Client: The target is acyl carrier protein from Caulobacterales.

Target sequence: MAQMIPSDDELFDVISKEALIDRATLTREANLEDLGIASLDVISVLFEVEERYGIVVEAEELSDCKTLGELMDKLKDRAQAAASV

Starting antibody Fv: VH: QVQLVQSGAEVKKPGSSVKVSCKASGGTLNRHLVGWVRQAPGQGLEWVGSVIPIYNFINYARKFQGRVTITADKSSNIAYMELTSLRFEDTAVYYCARDLGFAFRNPSRRDEEREVVWGQGTTVTVSS VL: QSALTQPPSASGSPGQSVTISCTGTYNDVGRFDYVSWYQQHAGKVPKLMIFEVNKRASGVPDRFSGSKSGNTASLTVSGLQAEDEADYYCSSYDTIDMRIVFGGGTKLTVL

Predicted structure:
Amino acid sequence: MAQMIPSDDELFDVISKEALIDRATLTREANLEDLGIASLDVISVLFEVEERYGIVVEAEELSDCKTLGELMDKLKDRAQAAASV
Amino acid sequence: QVQLVQSGAEVKKPGSSVKVSCKASGGTLNRHLVGWVRQAPGQGLEWVGSVIPIYNFINYARKFQGRVTITADKSSNIAYMELTSLRFEDTAVYYCARDLGFAFRNPSRRDEEREVVWGQGTTVTVSS
Amino acid sequence: QSALTQPPSASGSPGQSVTISCTGTYNDVGRFDYVSWYQQHAGKVPKLMIFEVNKRASGVPDRFSGSKSGNTASLTVSGLQAEDEADYYCSSYDTIDMRIVFGGGTKLTVL
């Protein structure tokens, strides 16, 4: 739990599983609207991220994200900040 | 067992506001979708909005956008729905429900059973 | 705002099967498996019967089943009993608007 900073591959796997999206189509540059990720799918991802990595991210922190990479970077930044404490 | 207890019935005039509370006991609201559903006399169920408190994830039905505010107090385990600019057609029973429409995507945590817990309902009557 | 379309009423005799339809769009019913079914007896709070299209909630007898074909979900009540007389609502998510949506409800009468 304490050393849990997700890799890009781990986050892609979580997103593919929780949003039911083909893993092969996930890239950091992918546009979130083009991927068809529903807001409930985002919540499912956040639940899984909290369970695996012990971090909690509020929806407002993700509201500015347009690409999957931006979303993933916010999750990693929160994991990094939690590990530093 | 989780129980949801809502605030009491309200009689309101057109143009005023109402704030309904929903307190959980025997479990937390914080990591759950808390939905608000209303039912006018003799009518069907109508979703008003929802919140997942820990994520501050809030959505409103388009029909209520601009008139509804849904909040939660994570420490007291209470969710709130406030509806403003009340109209006669807002007369309804308002329910809170924990895990309304939310399906866990993690099968290992949901292999056993799924339950939606409803509050007892709060009757809001808009009358002149 | 889209709503799911249900027949306003359905009926059957004890022991028969009744199917209630719930028609939406690709983005609320067809694409994902988010459809739920609720039972509501008069004067009572709703009760979850089916979730994720075809999974029974805790304590729900196996004579209640759910399915989906295209943009139409179905609730089938077999071995109809008097206690099954109630209003039934489908619900799902509108994945364009990211909002919960209900059907208009079906009053099931047991003759």

Consultant: Every structure and effect discussed here is a computed prediction, and none rests on a binding measurement.

Client: I number each chain sequentially, marking the antibody's heavy and light chains H: and L: and leaving target residues unprefixed. What do H:I52W and H:R105Y do together?

Consultant: The variant ranks worse than the starting design, which remains the reference. There, H:Ile52 in CDR-H2 lies against Ile43, and H:Arg105 in CDR-H3 against Glu18. The variant has no reliable placement, so its contacts are unknown. Tryptophan may be too bulky, or losing a positive charge near a glutamate may hurt.

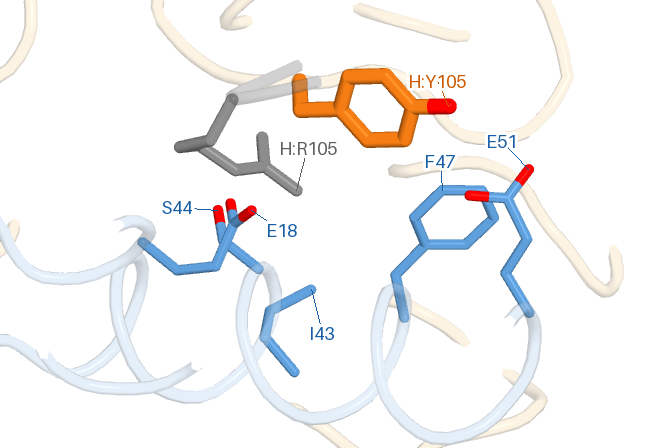
H:R105Y near Glu18, Ser44 and Phe47, with the old side chain gray, the new one orange and target residues blue. The close-ups each come from a single predicted structure, whose polar contacts are dashed; the discussion ignores those that don't recur across predictions.

Client: What about H:R31L, H:I52L and H:F57L?

Consultant: Predicted affinity decreases, so the reference stays. In it, H:Arg31 of CDR-H1 forms a salt bridge with Glu50, H:Ile52 meets Ile43, and H:Phe57 covers Ser39, Ile43 and Ala59. Leucine supplies neither a charge nor a flat aromatic face, which could matter, but the new complex is too uncertain to interpret.

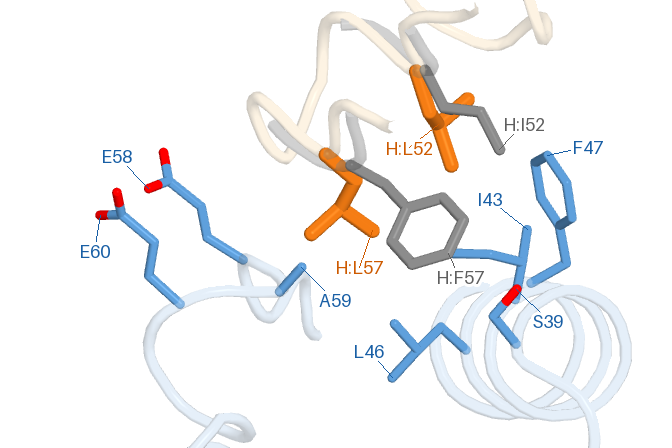
H:F57L and H:I52L overlaid on the reference pose, near Ser39, Ile43 and Ala59.

Client: And L:Y34F, L:Y93V and L:T95D in the light chain?

Consultant: This variant ranks far better and becomes the reference. In CDR-L1, L:Phe34 lacks the tyrosine's hydrogen bond to Asp41 and only grazes Leu40. In CDR-L3, L:Val93 gives up the packing against Leu40, and L:Asp95 retains just a trace of the contact with Ala38.

Those losses do not explain the gain, but the antibody also shifts. H:Phe104 now reaches Ser44, H:Arg105 meets Asp41 and H:Asn106 meets Lys17, while H:Ile52 eases off Ile43 and L:Met98 leaves Ser39. The mutations together may let CDR-H3 settle more favorably against the target's helices.

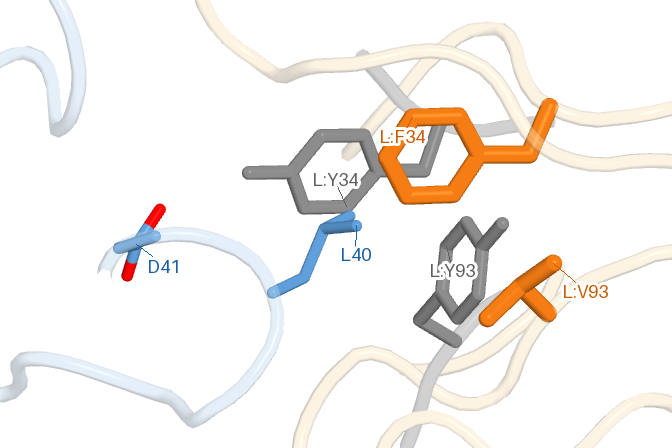
L:Y34F and L:Y93V beside Leu40 and Asp41.

Client: What happens with L:D95Y on that background?

Consultant: Predicted affinity is about the same, and the reference keeps L:Asp95. Where aspartate skims Ala38, tyrosine rests against Ala38, Leu40 and Asp41 and hydrogen-bonds to Asp41. Meanwhile, H:Arg105 trades its packing against Asp41 for a hydrogen bond to the Ala19 backbone. The gains and losses may offset each other.

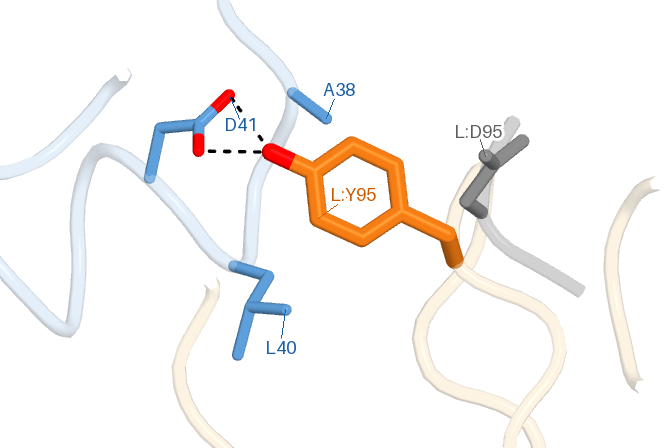
L:D95Y with Ala38, Leu40 and Asp41.

Client: How do H:Y55R and H:F104L fare?

Consultant: The modelled interaction gets weaker, and neither is kept. H:Tyr55 in CDR-H2 lies against Leu46, Phe47 and Val56, hydrogen-bonds to Glu50 and pairs its backbone with that of Ala59. Arginine keeps Phe47, forms a salt bridge with Glu50 and bonds to the Val57 backbone, but loses the rest. At H:104, leucine retains Ser44 and Phe47 while losing Leu40 and Ile43.

The antibody moves, pulling neighboring CDR-H2 residues off Val56, Glu58 and Ala59. New contacts from H:Arg105 to Glu18 and from L:Phe32 to Gly36 and Ile37 apparently do not make up for the lost hydrophobic coverage.

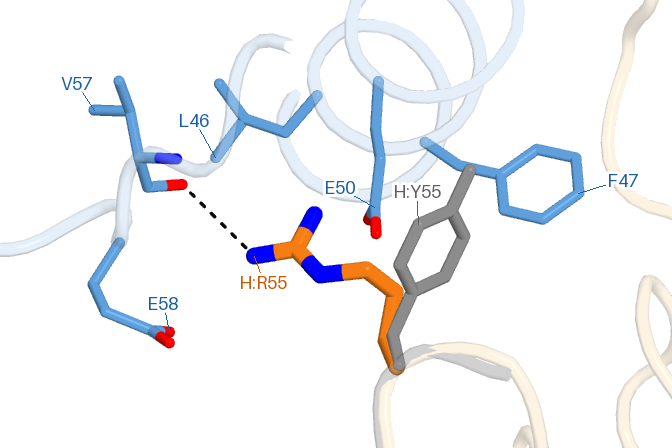
H:Y55R near Phe47, Glu50 and Val57, with the old binder overlaid on the new pose.

Client: What comes of H:Y55S, H:N56Y and L:D95E?

Consultant: They are predicted to destabilize the complex, leaving the reference unchanged. H:Ser55 preserves the backbone bond to Ala59 but none of the tyrosine's side-chain contacts. H:Tyr56 touches Glu58 as asparagine does, and L:Glu95 merely brushes Ala38 and Leu40. Salt bridges appear from H:Arg31 to Glu51 and from H:Lys74 to Glu58, and H:Ile52 reaches Phe47. The missing ring at H:55 plausibly outweighs these gains, though this variant does not isolate it.

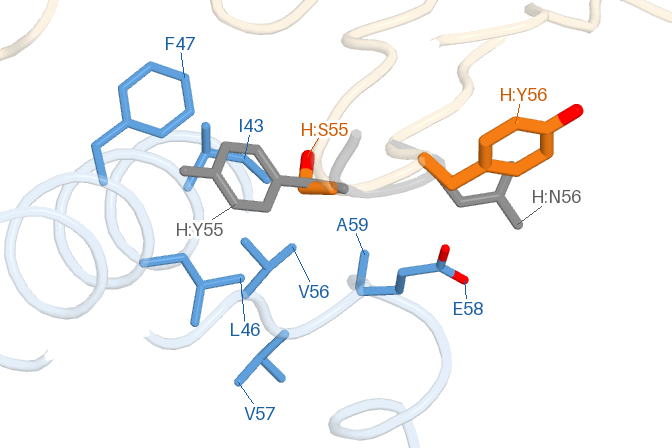
H:Y55S and H:N56Y among Leu46, Phe47, Val56, Glu58 and Ala59.

Client: And H:Y55V with H:R109F?

Consultant: Predicted affinity is lower, so both are dropped. H:Val55 holds only Leu46 and the Ala59 backbone. In the reference, H:Arg109 of CDR-H3 forms salt bridges with Glu18, Glu48 and Glu51 and leans on Phe47 and Glu48; phenylalanine finds no lasting contact. That acidic cluster probably suits a cation better than a neutral ring.

The binder also shifts, gaining a salt bridge from H:Arg110 to Glu18 among other contacts, but losing the packing of H:Phe57 with Ile43, H:Arg105 with Asp41 and H:Asn106 with Lys17.

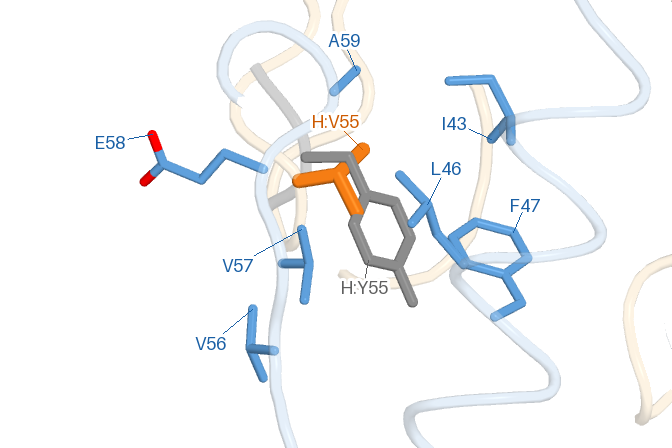
H:Y55V with Leu46, Phe47, Val56 and Ala59.

Client: What is the effect of H:R31P, H:F104L and H:R105T?

Consultant: The variant ranks far worse, and the reference stands. There, H:Arg31 pairs with Glu50, H:Phe104 spans Leu40, Ile43, Ser44 and Phe47, and H:Arg105 touches Leu20 and pairs with Asp41. No dependable arrangement emerges for the variant. Removing positive charges facing an acidic surface, shrinking the aromatic side chain and constraining CDR-H1 with proline could each contribute.

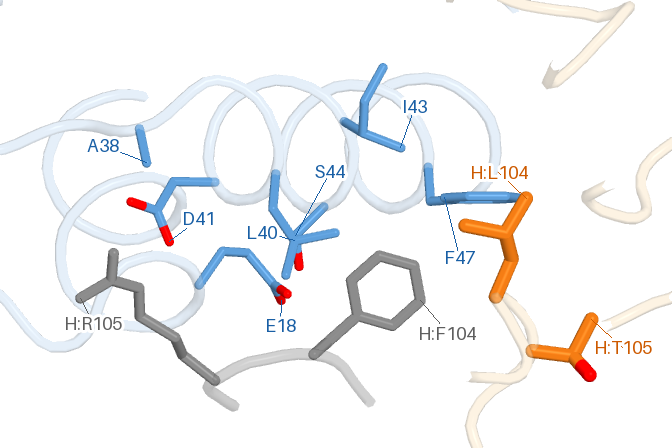
H:R105T and H:F104L superimposed on the reference pose, near Leu40, Asp41, Ile43 and Phe47.

Client: What does H:I54Q do alone?

Consultant: Predicted affinity increases, making this the new reference. Isoleucine at this CDR-H2 position contacts only Val56. Glutamine keeps that contact and also lies along Glu50 and hydrogen-bonds to it, while H:Arg31 gains a salt bridge with Glu51. Glutamine seems suited to this border between nonpolar and charged surface, since its methylenes can pack while its amide donates a hydrogen bond.

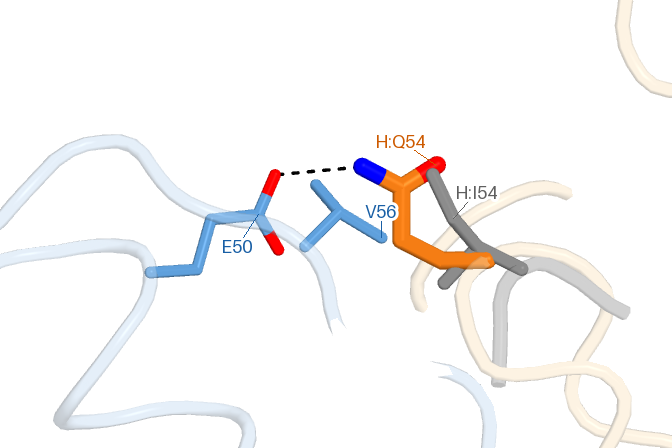
H:I54Q beside Glu50 and Val56.

Client: How about L:D95I with L:I96N?

Consultant: The modelled interaction gets stronger, and both join the reference. The old residues make only glancing contact, L:Asp95 with Ala38 and L:Ile96 with Ser39. Now L:Ile95 nestles against Ala38 and Leu40 with a backbone-to-backbone hydrogen bond to Leu40, and the backbone of L:Asn96 bonds to Ser39. H:Pro107 also gains contact with Leu20.

CDR-L3 appears to fit more closely. Removing a negative charge may help, but tyrosine at L:95 does that too without improvement, so the credit belongs to the pair.

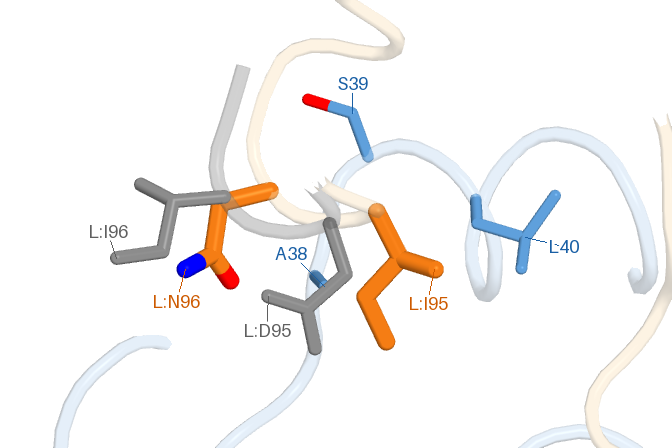
L:D95I and L:I96N with Ala38, Ser39 and Leu40.

Client: What follows from H:R31T, H:Q54I and H:F104Y?

Consultant: Predicted affinity is much lower, and none is carried forward. Threonine replaces the arginine that rests on Phe47 and pairs with Glu50 and Glu51, while isoleucine cannot make the glutamine's hydrogen bond to Glu50. Tyrosine adds a hydroxyl to a ring lying among Leu40, Ile43, Ser44 and Phe47, a mostly nonpolar setting. These are only possible causes, because the variant cannot be placed with confidence.

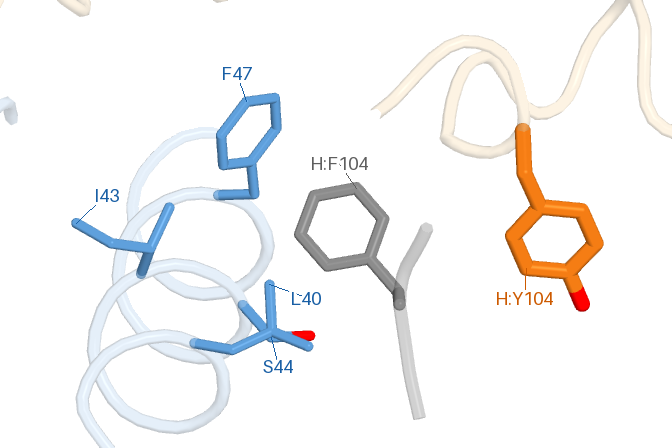
H:F104Y overlaid on the reference pose, with Leu40, Ile43, Ser44 and Phe47.

Client: And H:I52T, H:N56L and L:N96I?

Consultant: This combination is predicted to destabilize the complex greatly, so the reference holds. H:Thr52 grazes Ile43 as isoleucine does, and H:Leu56 still meets Glu58. L:Ile96 loses the backbone bond to Ser39, and H:Pro107 leaves Leu20. That is consistent with a role for L:Asn96, but such modest contact changes do not account for the size of the drop.

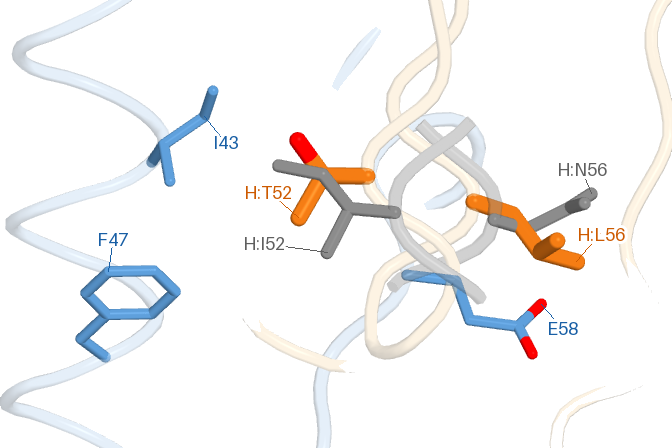
H:N56L and H:I52T near Ile43, Phe47 and Glu58.

Client: What about H:R31P, H:Y55F and H:F102Y?

Consultant: The modelled interaction gets far weaker, and the reference is retained. The mutations remove the charge that H:Arg31 offers Glu50 and Glu51 and the hydroxyl that H:Tyr55 offers Glu50. They also add a hydroxyl to H:Phe102, which sits against Leu40. Weaker anchoring around Glu50 is a reasonable guess, though there is no trustworthy pose to check it against.

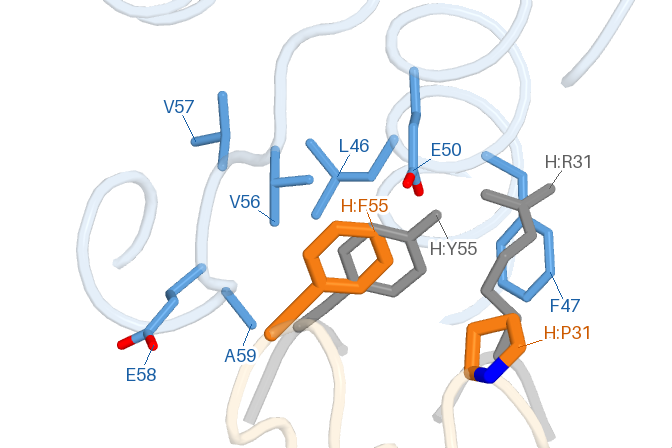
H:Y55F and H:R31P superimposed on the reference pose, near Leu46, Phe47, Glu50 and Val56.

Client: How do H:P53M, H:Q54W and H:R105Y compare?

Consultant: They rank far worse and are set aside. In the reference, H:Pro53 has no persistent target contact, H:Gln54 engages Glu50 and Val56, and H:Arg105 lies against Ala19 and Leu20 while pairing with Asp41. The variant's position is unresolved. Replacing proline could reshape CDR-H2, tryptophan could crowd its site, and tyrosine cannot form the salt bridge.

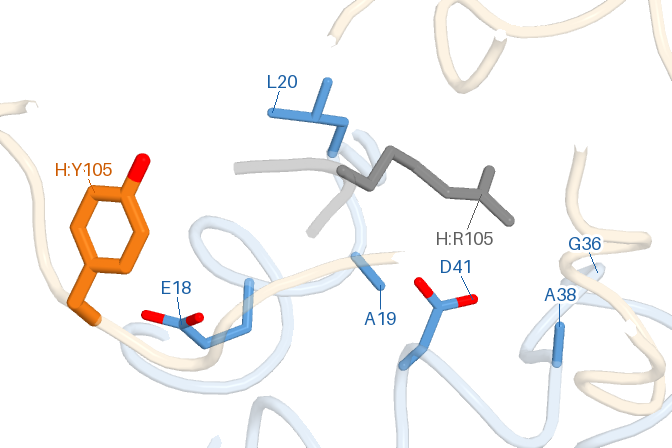
H:R105Y overlaid on the reference pose, near Ala19, Leu20 and Asp41.

Client: What does H:Y55F do by itself?

Consultant: Predicted affinity decreases sharply, so tyrosine stays. H:Tyr55 contacts Leu46, Phe47, Glu50 and Val56, with hydrogen bonds to Glu50 and the Ala59 backbone. With phenylalanine, the antibody adopts a different pose, and the ring lands on Leu32, Leu62 and Cys65. Since only a hydroxyl is removed, its bond to Glu50 probably helps fix the binding orientation.

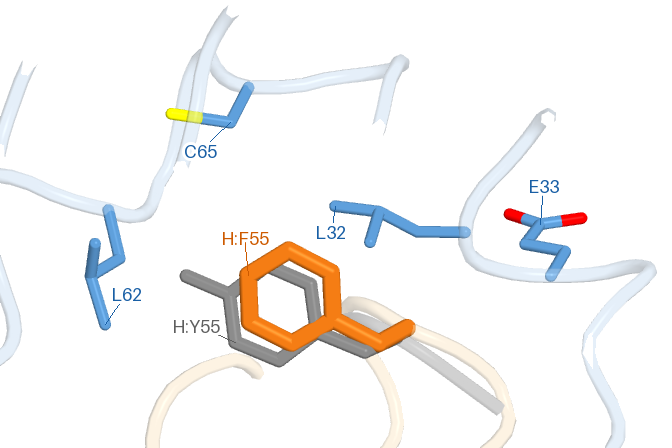
H:Y55F near Leu32, Leu62 and Cys65, with the old binder overlaid on the new pose.

Client: Which design is best overall?

Consultant: The one carrying H:I54Q, L:Y34F, L:Y93V, L:T95I and L:I96N relative to the start. It ranks far better than the starting design, and its interface is predicted with confidence.

Final sequence: VH: QVQLVQSGAEVKKPGSSVKVSCKASGGTLNRHLVGWVRQAPGQGLEWVGSVIPQYNFINYARKFQGRVTITADKSSNIAYMELTSLRFEDTAVYYCARDLGFAFRNPSRRDEEREVVWGQGTTVTVSS VL: QSALTQPPSASGSPGQSVTISCTGTYNDVGRFDFVSWYQQHAGKVPKLMIFEVNKRASGVPDRFSGSKSGNTASLTVSGLQAEDEADYYCSSVDINDMRIVFGGGTKLTVL

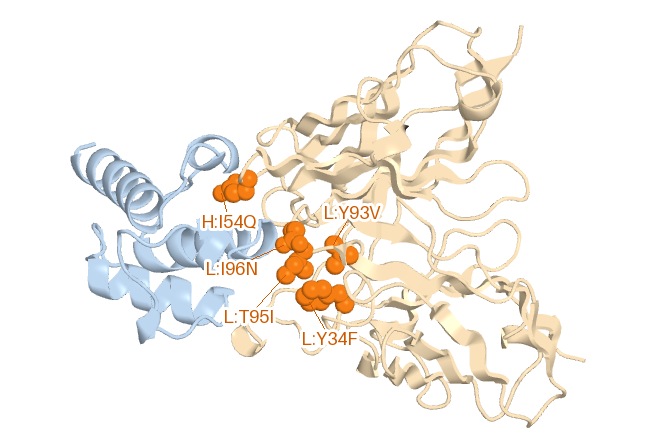
The whole final complex, with the target pale blue, the binder pale orange and side chains that differ from the start as orange spheres.

Client: What does this target want from a binder?

Consultant: The predictions favor aromatic coverage of Leu40, Ile43, Leu46 and Phe47, surrounded by positive charges and hydrogen-bond donors. The clearest case is tyrosine at H:55, combining a ring with a hydroxyl for Glu50. Phenylalanines at H:57, H:102 and H:104 complete that cover, while arginines at H:31, H:105 and H:109 meet Glu18, Asp41, Glu48, Glu50 and Glu51. Support for those phenylalanines and arginines comes only from contacts and combined mutations.

At the edges, the predictions favor glutamine at H:54 and the pairing of L:Ile95 with L:Asn96 along Ala38 to Leu40, on a background of L:Phe34 and the small L:Val93. They disfavor replacing H:Tyr55, even with phenylalanine, and combinations that strip out the arginines or shrink the heavy chain's aromatic side chains.